# Shaping a nanobody against a Zymomonas DUF2093 protein

The surface this nanobody covers is a short loop, the strands flanking it and a neighbouring helix on a DUF2093 domain-containing protein from Zymomonas. All structures and binding changes here are computed, and none has been checked by measurement.

Target sequence: MLIPGFKKDQPAKVEYFDGHFRLLSRGSHVICAISGKSIDLDSLHYWSVEKQEPYASAYEAEIAYSREQEAKKDNA

Starting nanobody: QVQLQESGGGLVQAGGSLRLSCAASEHTYRISVLGWFRQAPGKEREFVAAIFTVGGNTYYADSVKGRFTISRDNAKRTQYLQMSSLKPEDTAVYYCAAAESAAYWRSGDGYGYWGQGTQVTVSS

Computed backbone of the complex, before any changes:
């Protein structure tokens, strides 16, 4: 139900698992943690379970992975 | 232990311009979004502008779109907010911020690094 003057384009809150995800709030999209791109839930295919964050494509997922590998070196 | 330092605030007449700068104490390759927020006395802090380090996209609050421009210079570890056509309603303390995750870039919830703020006062 839409209310006049209501701001409606908030991203969904999502919990990520290996192989699937679960909505925790209403929404049709999430925001890529790397690029800020909007990702329709129907098109969401890349995410990190460990960081609980989504990625718009394999490109952003690879950036996230590389950053985590660099972070592990900085902590060694 | 990244520290952010704003500069460039001050008093300016309506219709004028200012450029705010935000320098980072060290480079961090994990930053996905750089942002500016502002807070006027008695009001909640609000989003002003953001620039994304991957892809370079920029976004602005409706109230500043067309008047403000965010940019960055990675070599200098500095981001900028160019403010033009300033209005008394723009009077606020302006904060720069940086976040590793862009997921909540508009609300400020995901920003882990904040400057101390710089005052901008626009007189009529």
């Amino acid at each position: 139900m839409l209310i006049p003057g209501f701001k409606k384009d908030q991203p969904a809150k999502v919990e990520y698992f290996d192989g699937h995800f679960r909505l925790l709030s209403r929404g049709s999209h999430v925001i890529c943690a790397i690029s800020g791109k909007s990702i329709d839930l129907d098109s969401l295919h890349y995410w990190s379970v460990e960081k609980q964050e989504p990625y718009a494509s394999a490109y952003e997922a690879e950036i996230a992975y590389s950053r985590e590998q660099e972070a592990k070196k900085d902590n060694a | 232990q990244v520290q952010l330092q704003e500069s460039g605030g001050g008093l300016v007449q309506a219709g004028g311009s200012l450029r705010l700068s935000c320098a980072a104490s060290e480079h961090t390759y994990r930053i996905s979004v750089l942002g500016w927020f502002r807070q006027a006395p008695g009001k909640e802090r609000e989003f002003v502008a953001a620039i994304f380090t991957v892809g370079g996209n920029t976004y602005y609050a409706d109230s500043v779109k067309g008047r403000f421009t965010i940019s960055r210079d990675n070599a200098k570890r500095t981001q900028y907010l160019q403010m033009s056509s300033l209005k008394p309603e723009d009077t606020a303390v302006y904060y720069c911020a940086a976040a590793e995750s862009a997921a909540y870039w508009r609300s400020g919830d995901g920003y882990g690094y904040w400057g101390q703020g710089t005052q901008v006062t626009v007189s009529s």

Numbering runs sequentially along each chain rather than following an antibody scheme. Every substitution is in the nanobody, and each mutant is built on and compared with the template, the best design so far.

## Mutant 1

Problem: Does changing alanine 102 to aspartate and tyrosine 104 to glutamine improve binding?

Solution: No, predicted binding is far worse. In the template, CDR3's Ala102 rests against target Ala33, their backbones hydrogen-bonded, while Tyr104 only grazes target Lys13. The mutant has no reliable pose. Burying a charge beside Ala33 may be costly, though either substitution could be responsible.

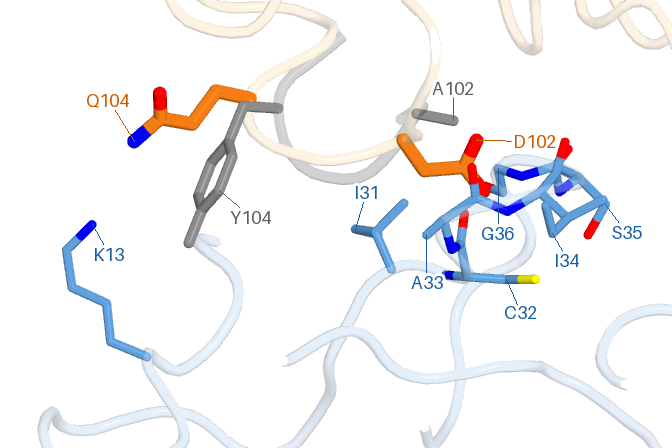
Alanine 102 to aspartate and tyrosine 104 to glutamine, overlaid on the template's pose near target Lys13 and Ala33, with old side chains gray, new ones orange and target residues blue. The close-ups each come from a single predicted structure, whose polar contacts are dashed; a bond that most other predictions lack is treated as absent in the text.

## Mutant 2

Problem: Does changing serine 101 to tyrosine and alanine 102 to tryptophan weaken the interaction?

Solution: Yes, the predicted loss is large. Ser101 only brushes target Ala33 and Glu53, while Ala102 lies directly against the loop. Two aromatic rings probably overcrowd this spot, and no convincing complex emerges.

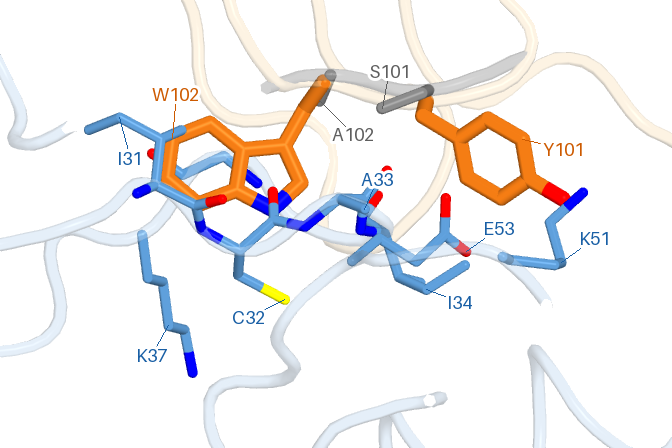
Serine 101 to tyrosine and alanine 102 to tryptophan, overlaid on the template's pose near target Ala33 and Glu53.

## Mutant 3

Problem: What's the verdict on serine 32 to alanine?

Solution: Unfavorable: weaker predicted binding. Ser32 in CDR1 hydrogen-bonds to the target's Ala33 backbone and to Arg67, bridging loop and helix. Alanine still touches target Ile34 but loses both bonds, so the hydroxyl appears to matter.

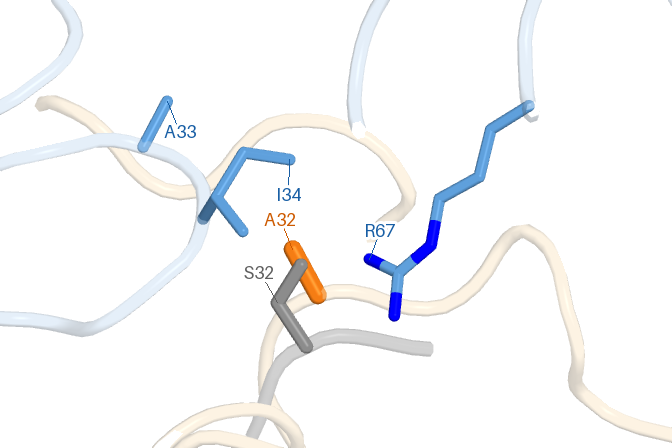
Serine 32 to alanine, with target Ala33, Ile34 and Arg67.

## Mutant 4

Problem: Which way does binding move with alanine 103 to valine?

Solution: Upward: predicted binding improves, and this becomes the template. Ala103 in CDR3 scarcely reaches target Ile31, Cys32 and Ala33. Valine presses against Ala33, its extra methyl groups probably filling a small nonpolar gap.

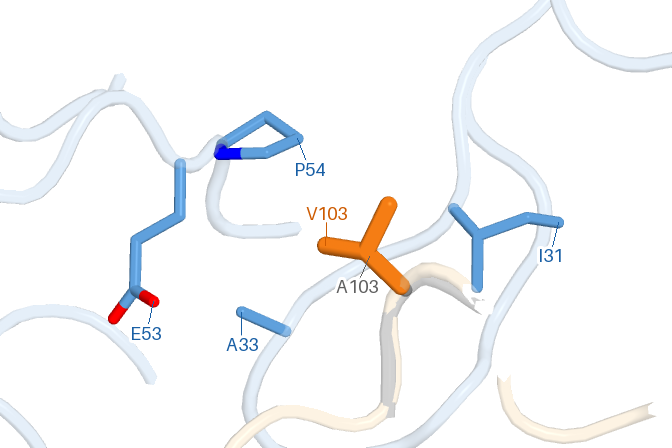
Alanine 103 to valine, with target Ile31, Ala33 and Pro54.

## Mutant 5

Problem: Is phenylalanine 52 to leucine with threonine 53 to tyrosine a help, a hindrance or neither?

Solution: A hindrance, by prediction. In CDR2, Leu52 covers target Ser35 and Gly36 as phenylalanine does, while Tyr53 trades threonine's faint touch on target Arg67 for no lasting contact. These small differences do not explain the decline.

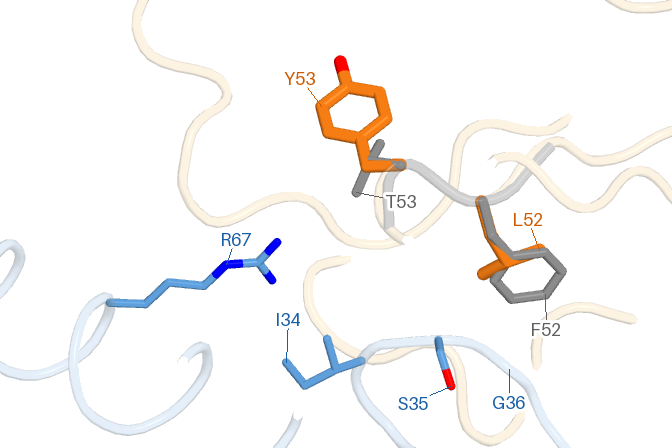
Phenylalanine 52 to leucine and threonine 53 to tyrosine, with target Ser35, Gly36 and Arg67.

## Mutant 6

Problem: Does serine 32 to arginine improve binding?

Solution: No, computed binding is much worse. Serine fits between target Ala33, Ile34 and Arg67, whereas arginine leaves no dependable pose. It is probably too long, and it brings positive charge close to Arg67.

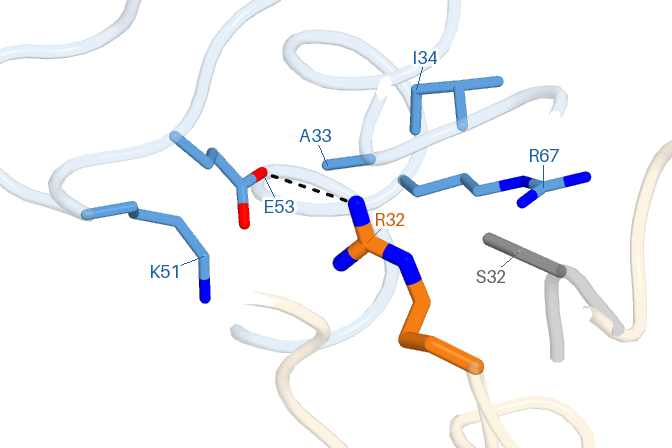
Serine 32 to arginine, with target Ala33, Ile34 and Arg67.

## Mutant 7

Problem: Does tyrosine 29 to proline weaken the interaction?

Solution: No, predicted binding is essentially unaffected, and the template stays. Tyr29 in CDR1 hydrogen-bonds through its backbone to target Arg67, lies against Glu70 and hydrogen-bonds to Asp74. Proline merely skims Arg67, suggesting that those contacts contribute little.

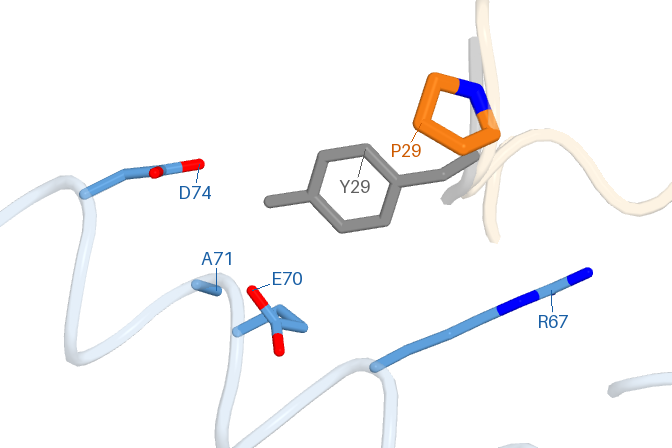
Tyrosine 29 to proline, with target Arg67, Glu70 and Asp74.

## Mutant 8

Problem: What's the verdict on tyrosine 29 to alanine with serine 101 to glutamate?

Solution: Unfavorable: much weaker predicted binding, with no trustworthy pose. Since Tyr29's helix contacts appear dispensable, suspicion falls on Glu101, which could crowd target Ala33 or repel target Glu53. The pair does not isolate it.

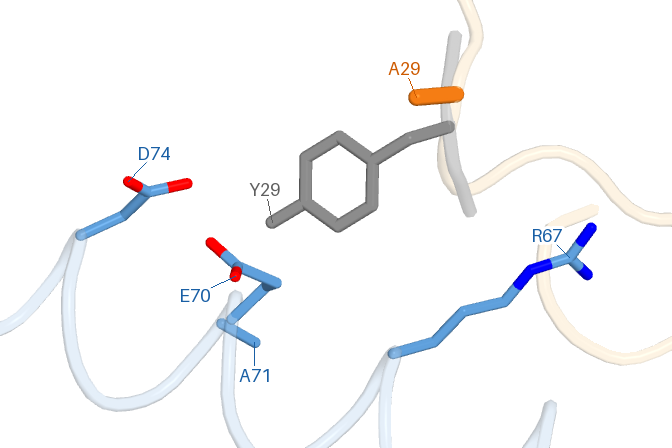
Tyrosine 29 to alanine, with target Arg67, Glu70 and Asp74.

## Mutant 9

Problem: Which way does binding move with phenylalanine 52 to serine and glycine 108 to alanine?

Solution: Upward: modelled binding improves, and both substitutions enter the template. Ser52 keeps phenylalanine's contact with target Ser35 but gives up Gly36, while CDR3 position 108 has no stable target contact either way.

Nearby, the nanobody's Val54 now meets the target's Tyr59, and the nanobody's own Tyr59 gains hydrogen bonds to the backbone of target Ser35 and Gly36. Removing the ring may let CDR2 settle closer, although Ala108 could contribute indirectly.

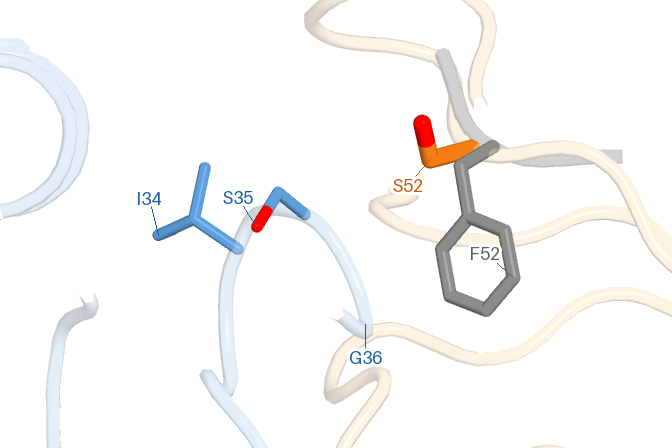
Phenylalanine 52 to serine, with target Ile34, Ser35 and Gly36.

## Mutant 10

Problem: Is tyrosine 29 to glycine with isoleucine 31 to leucine a help, a hindrance or neither?

Solution: Neither, really, in the prediction, so the template stays. Gly29 loses the hydrogen bonds to target Arg67 and Asp74. However, Leu31 makes a backbone hydrogen bond to Arg67, which isoleucine only grazes, and nanobody Arg30 gains contact with target Ala71. CDR1 seems able to rearrange its hold on the helix.

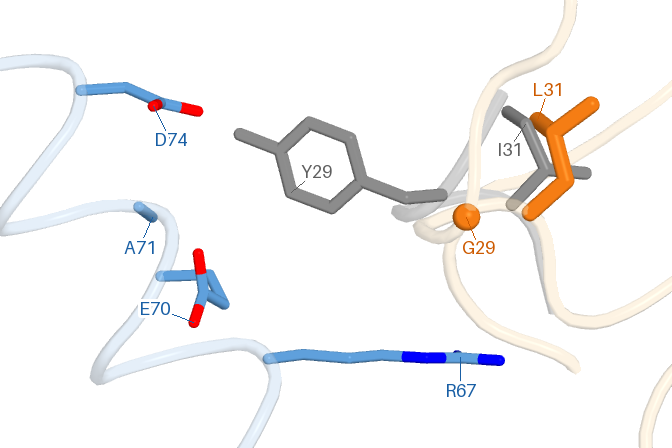
Tyrosine 29 to glycine and isoleucine 31 to leucine, with target Arg67, Ala71 and Asp74.

## Mutant 11

Problem: Does changing tyrosine 59 to aspartate and serine 101 to valine improve binding?

Solution: No, predicted binding falls sharply, and the pose becomes uncertain. The nanobody's Tyr59 lies over target Gly36 and hydrogen-bonds to the backbone of Ser35, Gly36 and Lys37. Aspartate is probably too short to replace it, though Val101, where serine just brushes target Ala33, may also hurt.

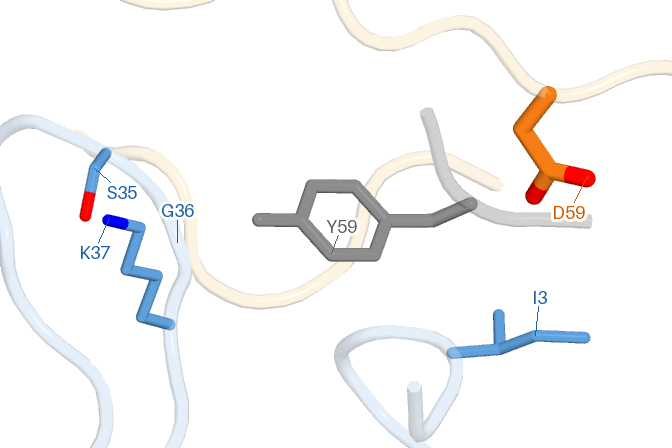
Tyrosine 59 to aspartate, with target Ser35, Gly36 and Lys37.

## Mutant 12

Problem: Does alanine 102 to glutamate weaken the interaction?

Solution: Yes, severely in the model, and no credible pose remains. This single substitution shows that position 102 is sensitive by itself. A long, charged side chain probably cannot fit where alanine pairs backbones with target Ala33.

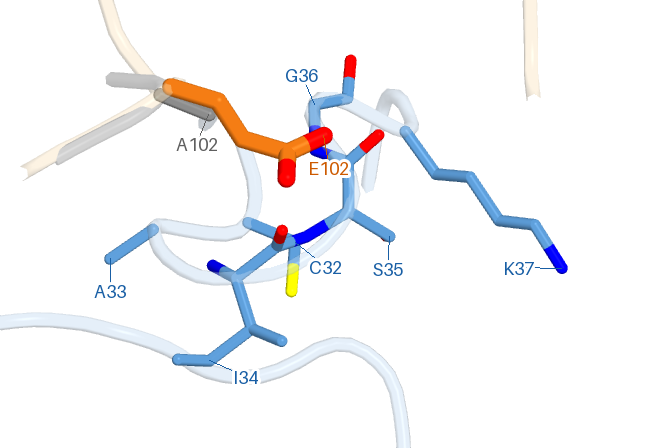
Alanine 102 to glutamate, overlaid on the template's pose near target Cys32 through Lys37.

## Mutant 13

Problem: What's the verdict on tyrosine 29 to arginine with tryptophan 105 to phenylalanine?

Solution: Favorable: stronger predicted binding, and both are carried forward. Arg29 keeps the backbone hydrogen bond to target Arg67 but loses the bond to Asp74. In CDR3, Phe105 gives up tryptophan's hydrogen bond to the target's Gly36 backbone, stays against that residue and adds contact with Ile31. Better nonpolar packing may explain the gain, but neither substitution is tested alone.

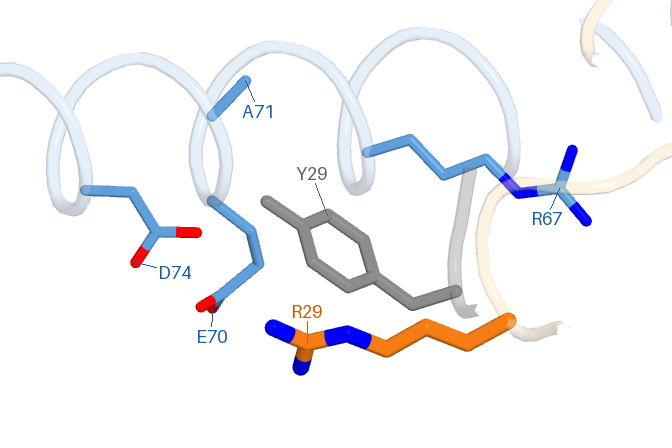
Tyrosine 29 to arginine, with target Arg67, Glu70 and Asp74.

## Mutant 14

Problem: Which way does binding move with serine 32 to lysine and arginine 106 to serine?

Solution: Steeply downward in the prediction, with no reliable pose. Arg106 in CDR3 has no lasting target contact, whereas Ser32 bonds to target Ala33 and Arg67. Lysine is the likelier cause, being long and positive like the arginine tried there.

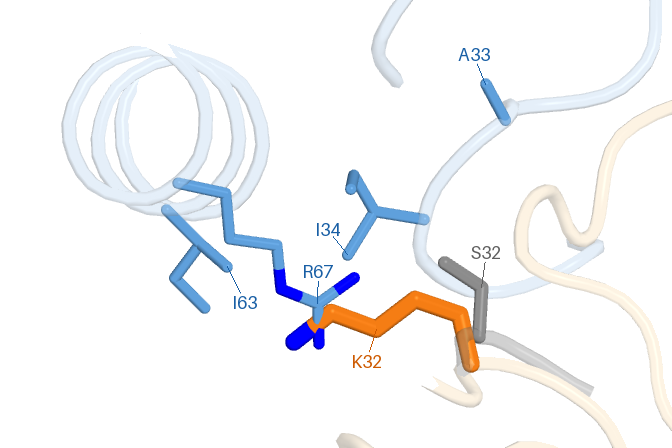
Serine 32 to lysine, overlaid on the template's pose near target Ala33, Ile34 and Arg67.

## Mutant 15

Problem: Is alanine 102 to aspartate with arginine 106 to lysine a help, a hindrance or neither?

Solution: A major predicted hindrance, leaving no convincing complex. Lys106 conserves charge at a position without steady target contact, so the likelier trouble is a carboxylate forced against target Ala33.

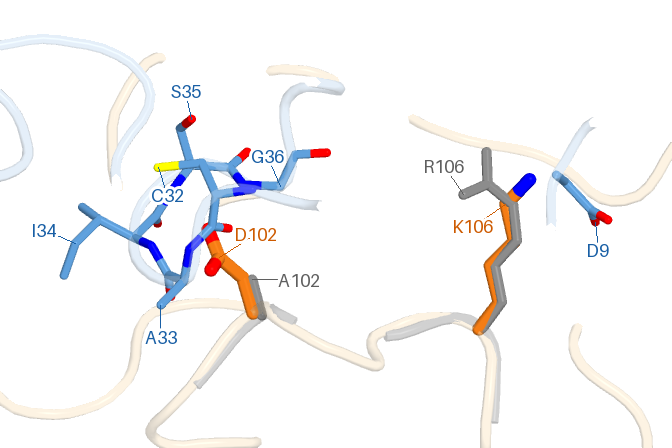
Alanine 102 to aspartate and arginine 106 to lysine, overlaid on the template's pose near target Asp9 and Ala33.

## Mutant 16

Problem: Does serine 52 to glutamate improve binding?

Solution: No, computed binding is far worse, and the pose is unresolved. In the template, Ser52 nestles against target Ser35 and hydrogen-bonds to its backbone. Since the larger phenylalanine can occupy this site, glutamate's charge is probably more to blame than its size.

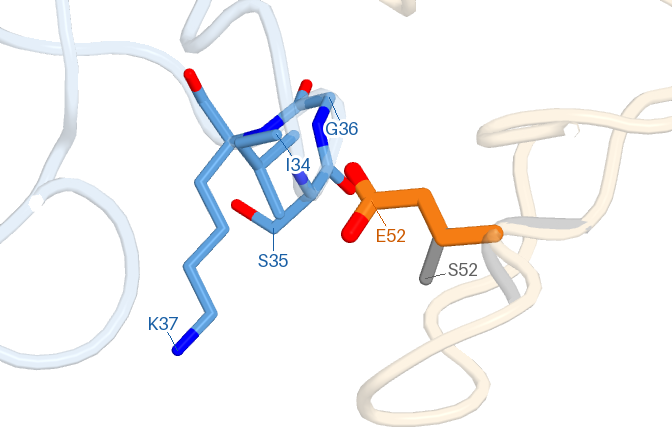
Serine 52 to glutamate, overlaid on the template's pose near target Ser35 and Gly36.

## Mutant 17

Problem: Does alanine 102 to leucine weaken the interaction?

Solution: Yes, predicted binding drops greatly. Leucine keeps alanine's backbone bond and packing with target Ala33 and also reaches Ile34, Ser35 and Gly36, while nanobody Arg30 gains a hydrogen bond to the target's Arg67 backbone.

However, Ser52 no longer packs against target Ser35, and the nanobody's Tyr59 loses its packing with Gly36 and its bond to the Lys37 backbone. Even uncharged bulk at 102 seems to wedge CDR2 away, so more local contact need not mean a better interface.

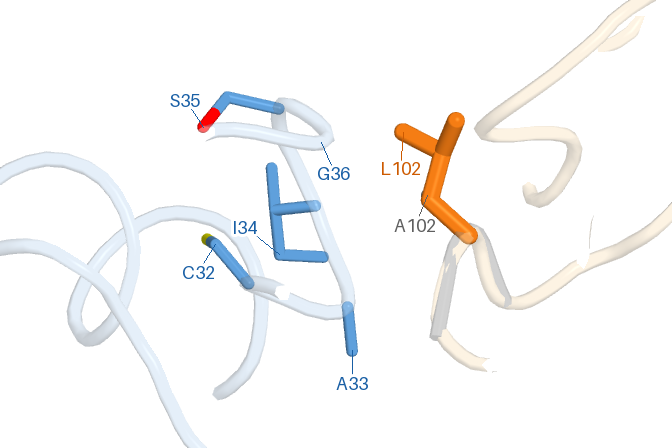
Alanine 102 to leucine, with target Ala33 through Gly36.

## Mutant 18

Problem: What's the verdict on arginine 29 to tyrosine with serine 52 to aspartate?

Solution: Unfavorable: far weaker predicted binding, without a dependable pose. Tyrosine at 29 makes the same backbone bond to target Arg67 in earlier templates, so Asp52 is the stronger suspect. Like glutamate, it puts negative charge where serine bonds to the target's Ser35 backbone.

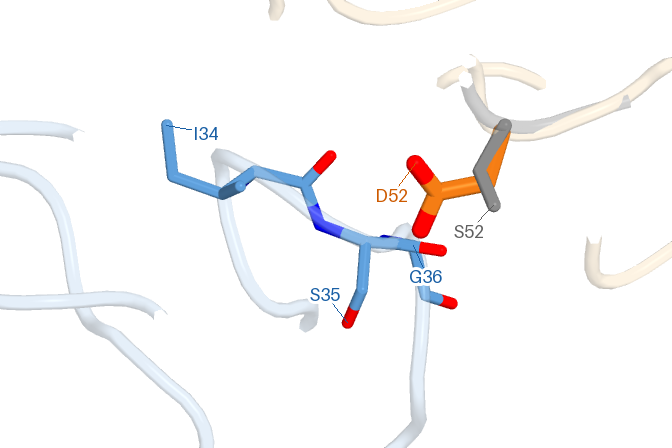
Serine 52 to aspartate, overlaid on the template's pose near target Ile34, Ser35 and Gly36.

## What this target wants

The best design is mutant 13, which is predicted to bind far better than the start and has a confidently modelled interface. It carries tyrosine 29 to arginine, phenylalanine 52 to serine, alanine 103 to valine, tryptophan 105 to phenylalanine and glycine 108 to alanine.

Final nanobody: QVQLQESGGGLVQAGGSLRLSCAASEHTRRISVLGWFRQAPGKEREFVAAISTVGGNTYYADSVKGRFTISRDNAKRTQYLQMSSLKPEDTAVYYCAAAESAVYFRSADGYGYWGQGTQVTVSS

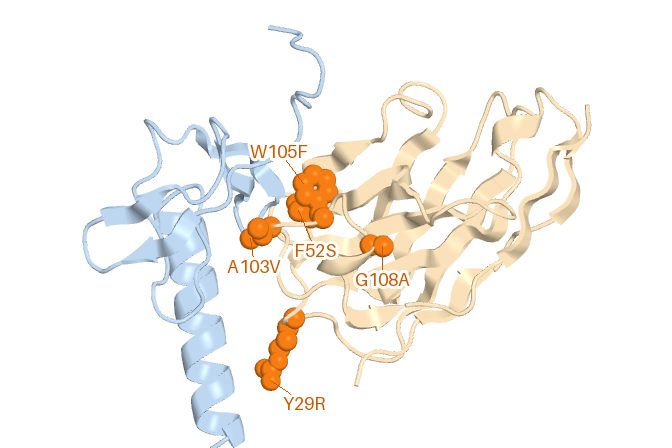
The final complex, with the target pale blue, the nanobody pale orange and side chains that differ from the start as orange spheres.

The predictions favor a close fit around target Ala33 through Lys37, largely through hydrogen bonds to its backbone. On the nanobody, that means a small hydroxyl at Ser32 to bridge target Ala33 and Arg67, a small neutral residue at 52, and alanine at 102. Tyr59 and Asn57 add further bonds to the target backbone, although Tyr59 is never changed alone and Asn57 is untested.

Nonpolar side chains suit the edges: nanobody Val103 against target Ala33, Phe105 against Ile31 and Gly36, and Val54 against Ile34 and Ile63. Position 29 tolerates varied side chains.

The predictions argue against long positive residues at 32, acidic residues at 52 and anything larger than alanine at 102. Ser101 is also best left alone, since every mutant replacing it fares much worse, though always alongside another substitution.